The patch that this nanobody covered on its target, a RidA family protein from Actinomycetota, was made mostly of helices and the loops beside them. Small and hydrophobic side chains lay across its middle, with several acidic residues around the edge. Everything said here about binding comes from a model's assessment of predicted structures, and neither the structures nor the outcomes were measured.

The target sequence: MTTRQTVEAAGEWGPKVGYSRAVRVGQHVHVAGTTSPGEGLEAQTRGALAIALGALAELGGTPEDVVRTRLYLTDVTQWEAAARAHGEIFGEIRPATTLLEVSKLIDADLLVELEVEAILP

The starting nanobody: QVQLQESGGGLVQAGGSLRLSCAASGRTIRVNMMAWFRQTPGKEREFVAAIIMKVGMKLYADSVKGRLTISRGNAKNTVSLQMNVLKPDDTAVYYCAAAILIDGEFNRYWGQGTQVTVSS

Predicted starting complex, target first:
Amino acid sequence: MTTRQTVEAAGEWGPKVGYSRAVRVGQHVHVAGTTSPGEGLEAQTRGALAIALGALAELGGTPEDVVRTRLYLTDVTQWEAAARAHGEIFGEIRPATTLLEVSKLIDADLLVELEVEAILP
Amino acid sequence: QVQLQESGGGLVQAGGSLRLSCAASGRTIRVNMMAWFRQTPGKEREFVAAIIMKVGMKLYADSVKGRLTISRGNAKNTVSLQMNVLKPDDTAVYYCAAAILIDGEFNRYWGQGTQVTVSS
Repeated sequence: MTTRQTVEAAGEWGPKVGYSRAVRVGQHVHVAGTTSPGEGLEAQTRGALAIALGALAELGGTPEDVVRTRLYLTDVTQWEAAARAHGEIFGEIRPATTLLEVSKLIDADLLVELEVEAILP
Repeated sequence: QVQLQESGGGLVQAGGSLRLSCAASGRTIRVNMMAWFRQTPGKEREFVAAIIMKVGMKLYADSVKGRLTISRGNAKNTVSLQMNVLKPDDTAVYYCAAAILIDGEFNRYWGQGTQVTVSS
């Protein structure tokens, strides 16, 4: 029997948009697109990873369980800044990672949005 | 051999404070993450806070955000949990956990727990 567990999205938008911060079904955890304020891409990436990994932790996961990350940047020429923040955490874990450019994120001050997927032991 | 040793638990009145500590020891260990979980009788262990040791990134459960603070300790491979404005609902056994790299493999380890009791 597989149960479904969620971490609620912050603010009013979870019920209104119909999304969760994270969802777990069995061993699989999916963390929704996550952003963070911060001065520059590296700080925003680090902050977003903290929020995403916190949600994963609430569902029983750790960074070692992460198998997939996706980073959506507004300026892919700056990719090394995002990669530094990502590498601080995942340098030895080495999940399957996608890094690409998007035309816009929902707030003009945001430089990155990221997703995290994990398979729990 | 890896060992996690918790300390700092005890009895405190509601509104009070406690500081828990945990040290990980063992031969040739690299501690990737240290965390605190808590458990009340009859319930599953629940996440409280974690810190990614290399970079100091702190993770918190929403229920404790703002009241509990996790920090790296002064000694190597140590972590502390500063617990302020304690409520009776915080009464639990607090377990230290760590994700540790040994011989190229990450393993999860647990301490024996320390009791925190918050009286009303």

Residues are numbered sequentially along each chain, not by an antibody scheme. At the start, the binder's CDR2 lay against the target's helices, while CDR1 and CDR3 reached toward Thr62, Glu64 and Glu92 of the target. Each trial made one mutation in the reference, meaning the best design up to that point.

The first trial put valine in place of the binder's Met57, in CDR2, and computed binding went down sharply. Methionine had rested against Arg46, Ala50 and Ile89 of the target, and with valine the model could no longer place the binder with confidence. Valine is hydrophobic too, but short and branched, so it probably could not span the same surface.

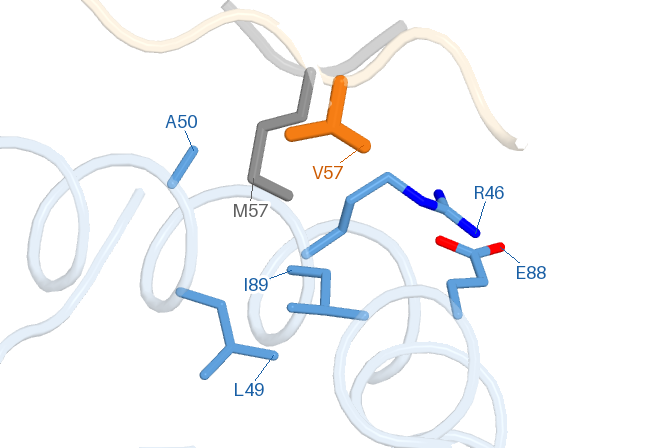
Valine (orange) in place of the binder's Met57 (gray), with target residues in blue, including Arg46, Ala50 and Ile89. These views use one predicted model apiece and draw its polar contacts as dashes; the discussion ignores those that don't recur across predictions.

Glutamine in place of Leu59, also in CDR2, was predicted to be strongly deleterious. Leucine had covered the target's Ala50, Leu53 and Gly54, and the variant had no reliable binding position. That stretch of helix offers a polar amide little to pair with, which may explain the loss.

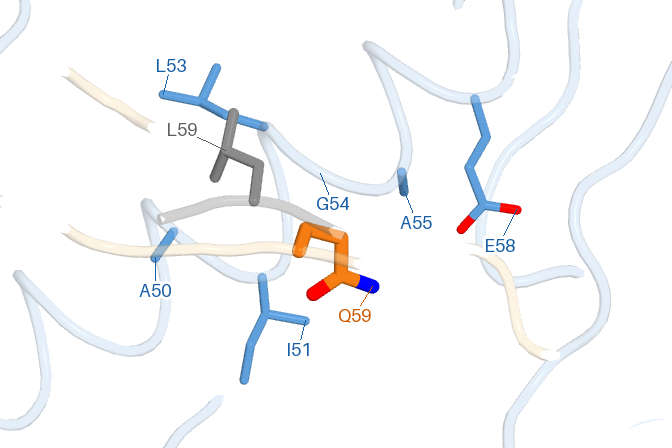
Glutamine in place of the binder's Leu59, with target residues including Ala50, Leu53 and Gly54.

With alanine in place of Arg108 in CDR3, the nanobody was much less likely to bind, by the model. Arginine had formed a hydrogen bond to the target's Thr62 and a salt bridge with Asp65. A methyl group can supply neither, a plausible reason why no convincing complex emerged.

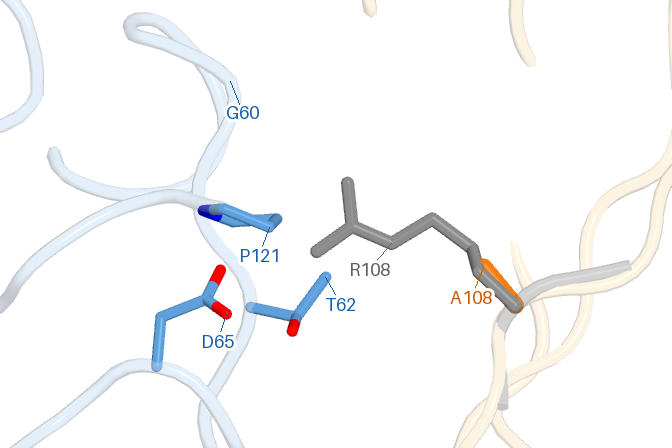
Alanine in place of the binder's Arg108, with the variant laid onto the earlier design's pose near the target's Thr62 and Asp65.

Glycine in place of Ile52 in CDR2 made a far poorer predicted binder. Isoleucine had leaned on the target's Ile89, and without it the binder's placement became uncertain. Glycine removes the side chain and loosens the backbone, and either effect could have mattered.

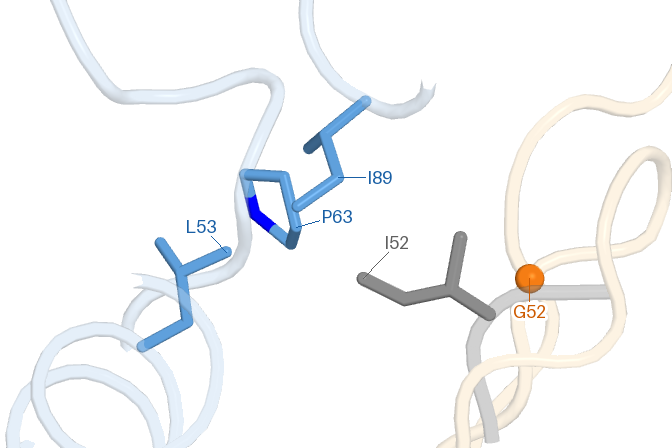
Glycine in place of the binder's Ile52, with the target's Leu53, Pro63 and Ile89.

Tyrosine in place of the binder's Leu59 was predicted to be neutral. It covered the same target residues as leucine, Ala50, Leu53 and Gly54, although the binder's Ile52 lost its contact with Ile89. Set beside the glutamine result, this suggested that the position accepted a sizeable nonpolar surface, whether aliphatic or aromatic. Leucine stayed in the reference.

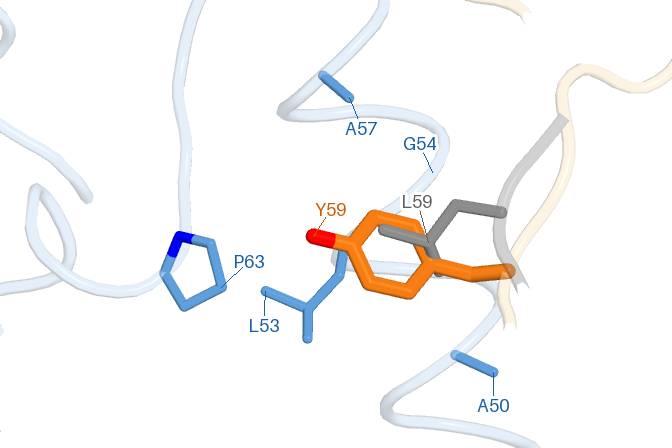
Tyrosine in place of the binder's Leu59, with target residues including Ala50, Leu53 and Gly54.

Next came tyrosine in place of Met33 in CDR1, and computed binding went up by a large margin. Both side chains lay against the target's Thr62 and Pro63, so the identity of the partners did not explain the gain. Aromatic rings often stack well on proline, and a flat, rigid ring may have fitted this spot better than flexible methionine. The Tyr33 design became the reference.

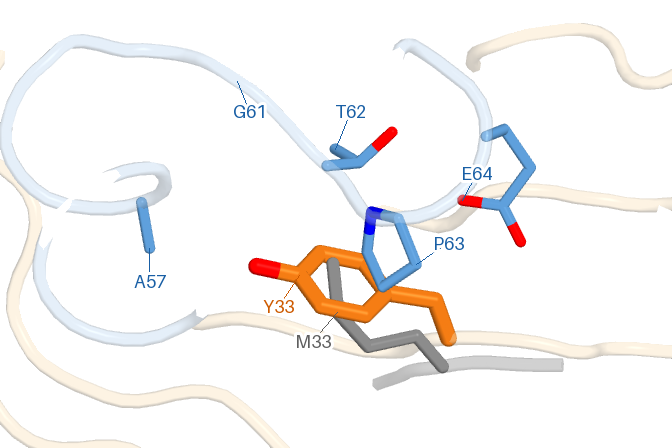
Tyrosine in place of the binder's Met33, with target residues including Thr62 and Pro63.

Isoleucine in place of that Tyr33 gave a much poorer predicted binder. It kept the target's Pro63 but exchanged Thr62 for Glu64, and other contacts shifted too. The binder's Leu59 moved from Ala50 to Pro63, its Phe47 lost Glu58, and its Asn32 and Leu101 picked up Glu92. Hydrophobicity alone was apparently not enough at position 33, where methionine and tyrosine had both reached Thr62.

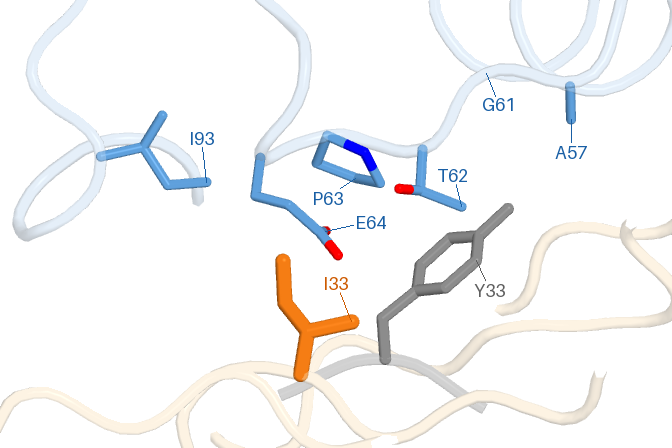
Isoleucine in place of the binder's Tyr33, with target residues including Thr62, Pro63 and Glu64.

Arginine in place of the binder's Met57 was predicted to be highly deleterious. The model found no dependable arrangement to replace the one in which methionine met Arg46, Ala50 and Ile89. Arginine has the reach that valine lacked, but it would bring a positive charge to a largely nonpolar spot beside the target's own Arg46. The position seemed to need both length and hydrophobicity.

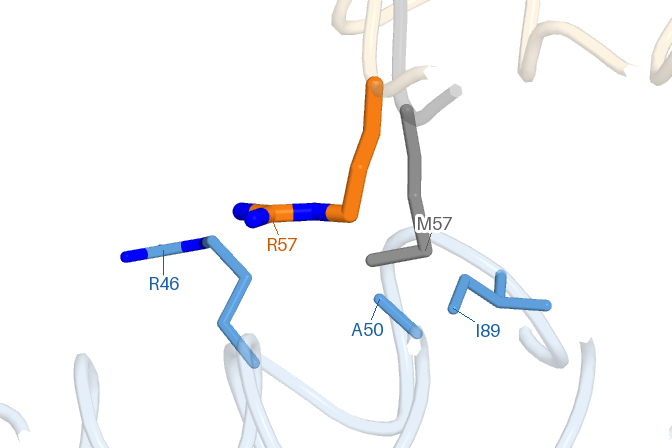
Arginine in place of the binder's Met57, with the target's Arg46, Ala50 and Ile89.

Computed binding went down with isoleucine in place of Leu101 in CDR3. Leucine had made no consistent contact with the target, and isoleucine only grazed Glu92. So small a difference in contacts did not account for the drop, though branching nearer the backbone might have affected the shape of the loop.

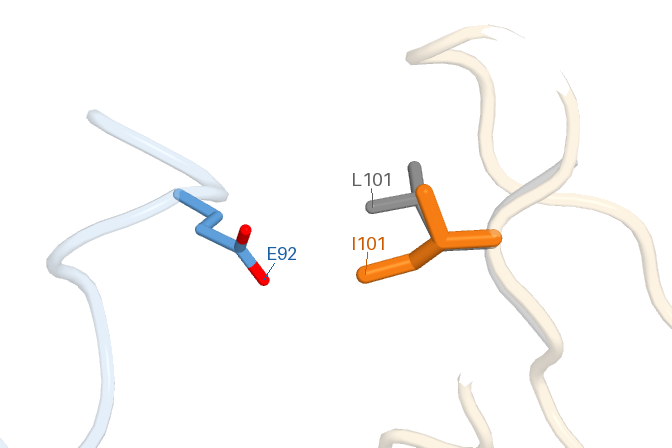
Isoleucine in place of the binder's Leu101, with the target's Glu92.

Glutamine in place of Phe106, further along CDR3, left the nanobody far less likely to bind, by the model. In the reference, the ring had rested on the target's Glu64. The variant could not be positioned reliably, leaving no new contacts from which to read a cause.

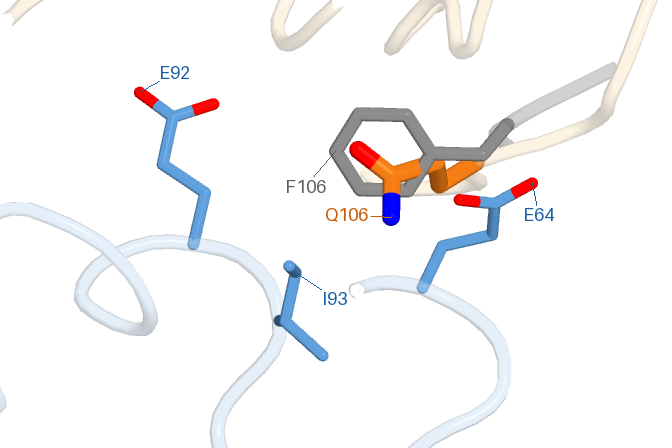
Glutamine in place of the binder's Phe106, with the target's Glu64, Glu92 and Ile93.

Alanine in place of the binder's Leu101 was predicted to be deleterious. Alanine just brushed the target's Glu92, where leucine had no regular partner, and the interface rearranged. The binder's Asn32 gained hydrogen bonds to Glu92 and the backbone of Ile89, and its Tyr33 gained one to Glu64. Meanwhile Tyr33 came away from Thr62, Phe47 from Glu58 and Ile52 from Pro63. The new hydrogen bonds apparently did not make up for the lost packing.

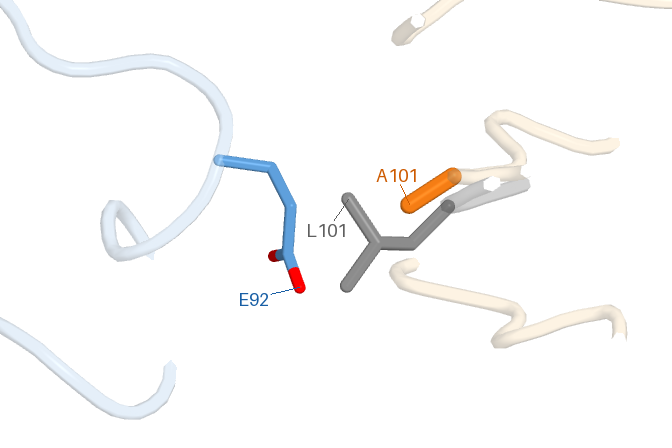
Alanine in place of the binder's Leu101, with the old binder laid onto the new pose near the target's Glu92.

Proline in place of Asn32 in CDR1 produced a poorer predicted binder. In the reference, asparagine had been only lightly in touch with the target's Glu64 and Glu92, and proline kept just a faint contact with Glu64. Little changed directly, so the cost may have come from constraining the backbone next to Tyr33.

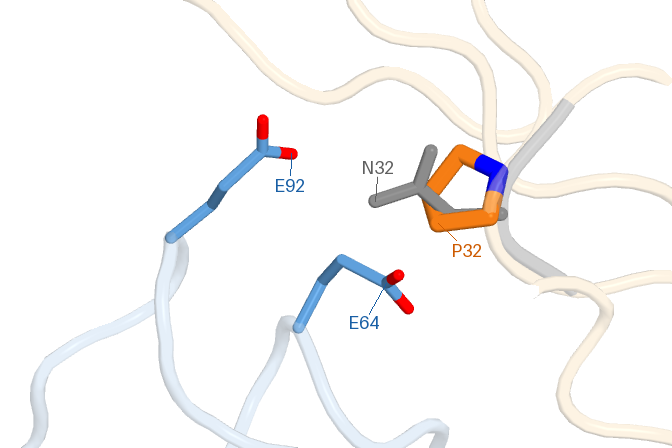
Proline in place of the binder's Asn32, with the target's Glu64 and Glu92.

With threonine in place of the binder's Leu59, computed binding fell. Leucine had lain on the target's Ala50 and Leu53, whereas threonine met only Gly54. This agreed with the earlier trials here: leucine and tyrosine could cover the helix with a broad nonpolar surface, and the more polar glutamine and threonine presumably could not.

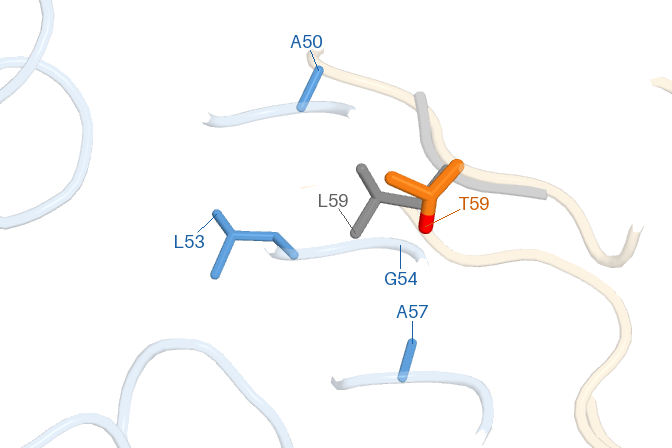
Threonine in place of the binder's Leu59, with the target's Ala50, Leu53, Gly54 and Ala57.

Tyrosine in place of Arg30 in CDR1 made the design less likely to bind, by the model. Arginine had formed a salt bridge with the target's Glu92, and tyrosine merely rested against that residue. The contact survived without the charge pairing, which suggested that the charge had been the useful part.

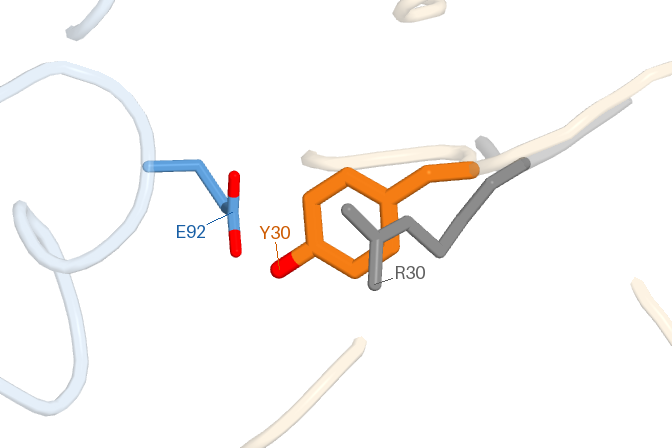
Tyrosine in place of the binder's Arg30, with the target's Glu92.

Lysine in place of the binder's Leu101 was predicted to be beneficial. Where leucine had found no lasting partner, lysine formed a salt bridge with the target's Glu92. Isoleucine and alanine had only skimmed that glutamate, and a long side chain with a positive tip seemed better suited to it. Lys101 joined Tyr33 in the reference.

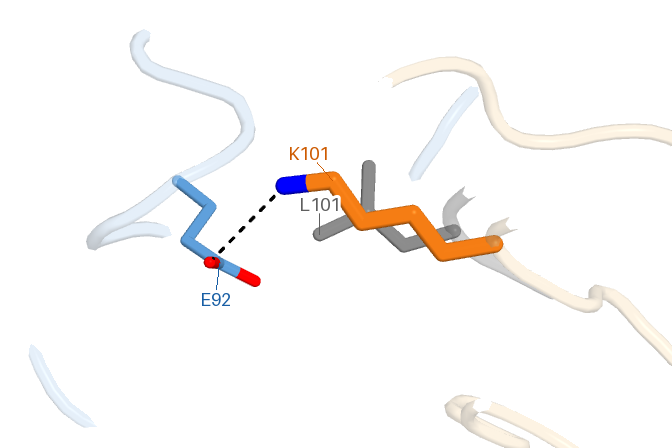
Lysine in place of the binder's Leu101, with the target's Glu92.

Asparagine in place of the binder's Phe106 gave a better predicted binder. Like phenylalanine, it sat against the target's Glu64. Elsewhere, the binder's framework residue Asp62 gained a salt bridge with the target's Arg21, and its Leu59 lost contact with Gly54, hinting at a small shift of the whole nanobody.

The contacts did not explain why asparagine helped when the closely related glutamine had fared so badly. The shorter side chain may have suited the loop, but glutamine had also been tried before Lys101 was present. Asn106 was carried into the reference.

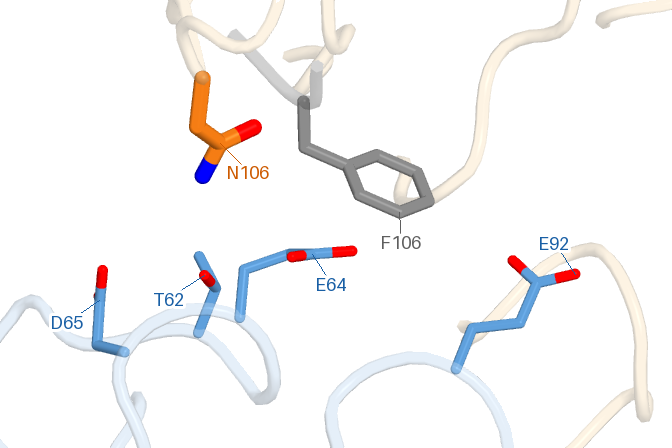
Asparagine in place of the binder's Phe106, with the target's Thr62, Glu64, Asp65 and Glu92.

Phenylalanine in place of the binder's Arg108 sent computed binding down. By now arginine was only just touching the target's Gly60 and Thr62, and the ring settled against Thr62, so closer contact was no advantage. Phenylalanine and alanine both removed a positive charge near an acidic part of the target, which might explain why neither matched arginine.

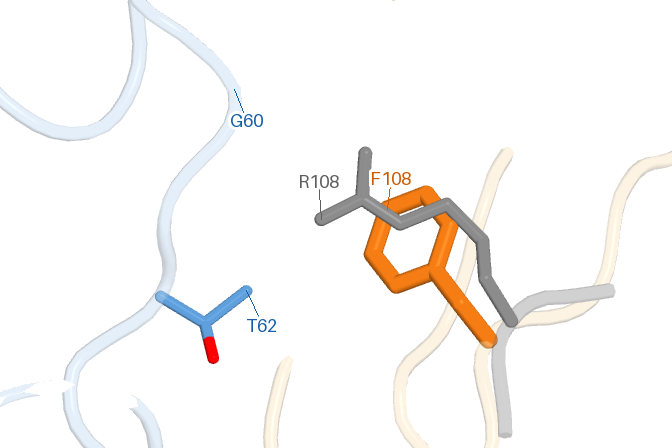
Phenylalanine in place of the binder's Arg108, with the target's Gly60 and Thr62.

Leucine in place of the binder's Ile52 left computed binding essentially unchanged. Both isomers nestled against the target's Pro63 and Ile89. Together with the glycine result, this implied that hydrophobic bulk mattered more here than the exact branching. The reference kept isoleucine.

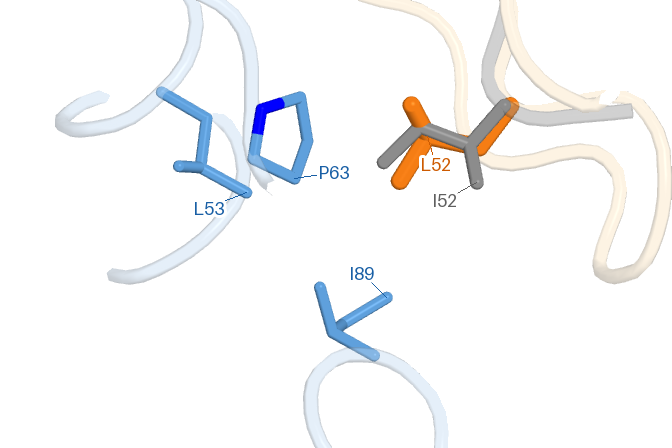
Leucine in place of the binder's Ile52, with the target's Leu53, Pro63 and Ile89.

The best design overall carried tyrosine in place of Met33, lysine in place of Leu101 and asparagine in place of Phe106. It was a far better predicted binder than the starting nanobody, and its interface was modelled with confidence.

The final sequence: QVQLQESGGGLVQAGGSLRLSCAASGRTIRVNYMAWFRQTPGKEREFVAAIIMKVGMKLYADSVKGRLTISRGNAKNTVSLQMNVLKPDDTAVYYCAAAIKIDGENNRYWGQGTQVTVSS

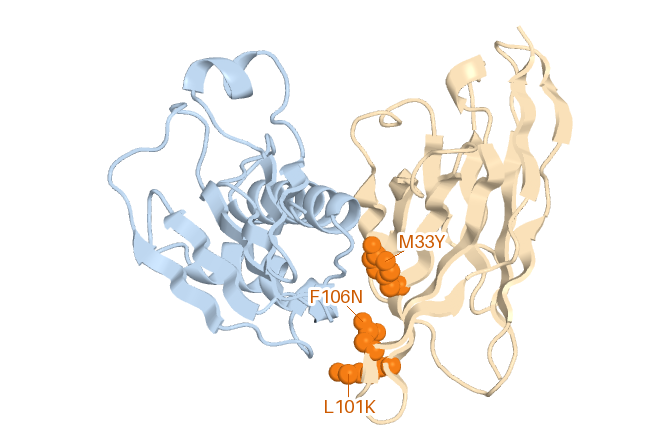
The whole final complex, with the target in pale blue, the binder in pale orange and the side chains that differ from the start as orange spheres.

On this target, the predictions favored a hydrophobic center supplied largely by CDR2. They preferred long, nonpolar methionine at binder position 57, against the target's Arg46, Leu49, Ala50 and Ile89. Leucine or tyrosine suited position 59, over Ala50 and Leu53, and isoleucine or leucine suited position 52, against Pro63 and Ile89. Beside these, tyrosine at position 33, lying on Thr62 and Pro63, brought the largest predicted gain. The binder's Phe47, Val55 and Ala61 added packing but were never varied.

Around the acidic edge, the predictions favored positive side chains: arginine at binder positions 30 and 108, and lysine at 101. The individual pairings were less certain than that pattern, since in the final model it was the binder's Lys54 that formed the salt bridge with the target's Glu92. Against Glu64, asparagine was the preferred residue at position 106, at least alongside Lys101.

The mutations to avoid, by these predictions, were those that shrank the hydrophobic center or put polar or charged groups into it, and those that removed positive charge from the edge. Isoleucine at 33, proline at 32, isoleucine or alanine at 101 and glutamine at 106 were also disfavored.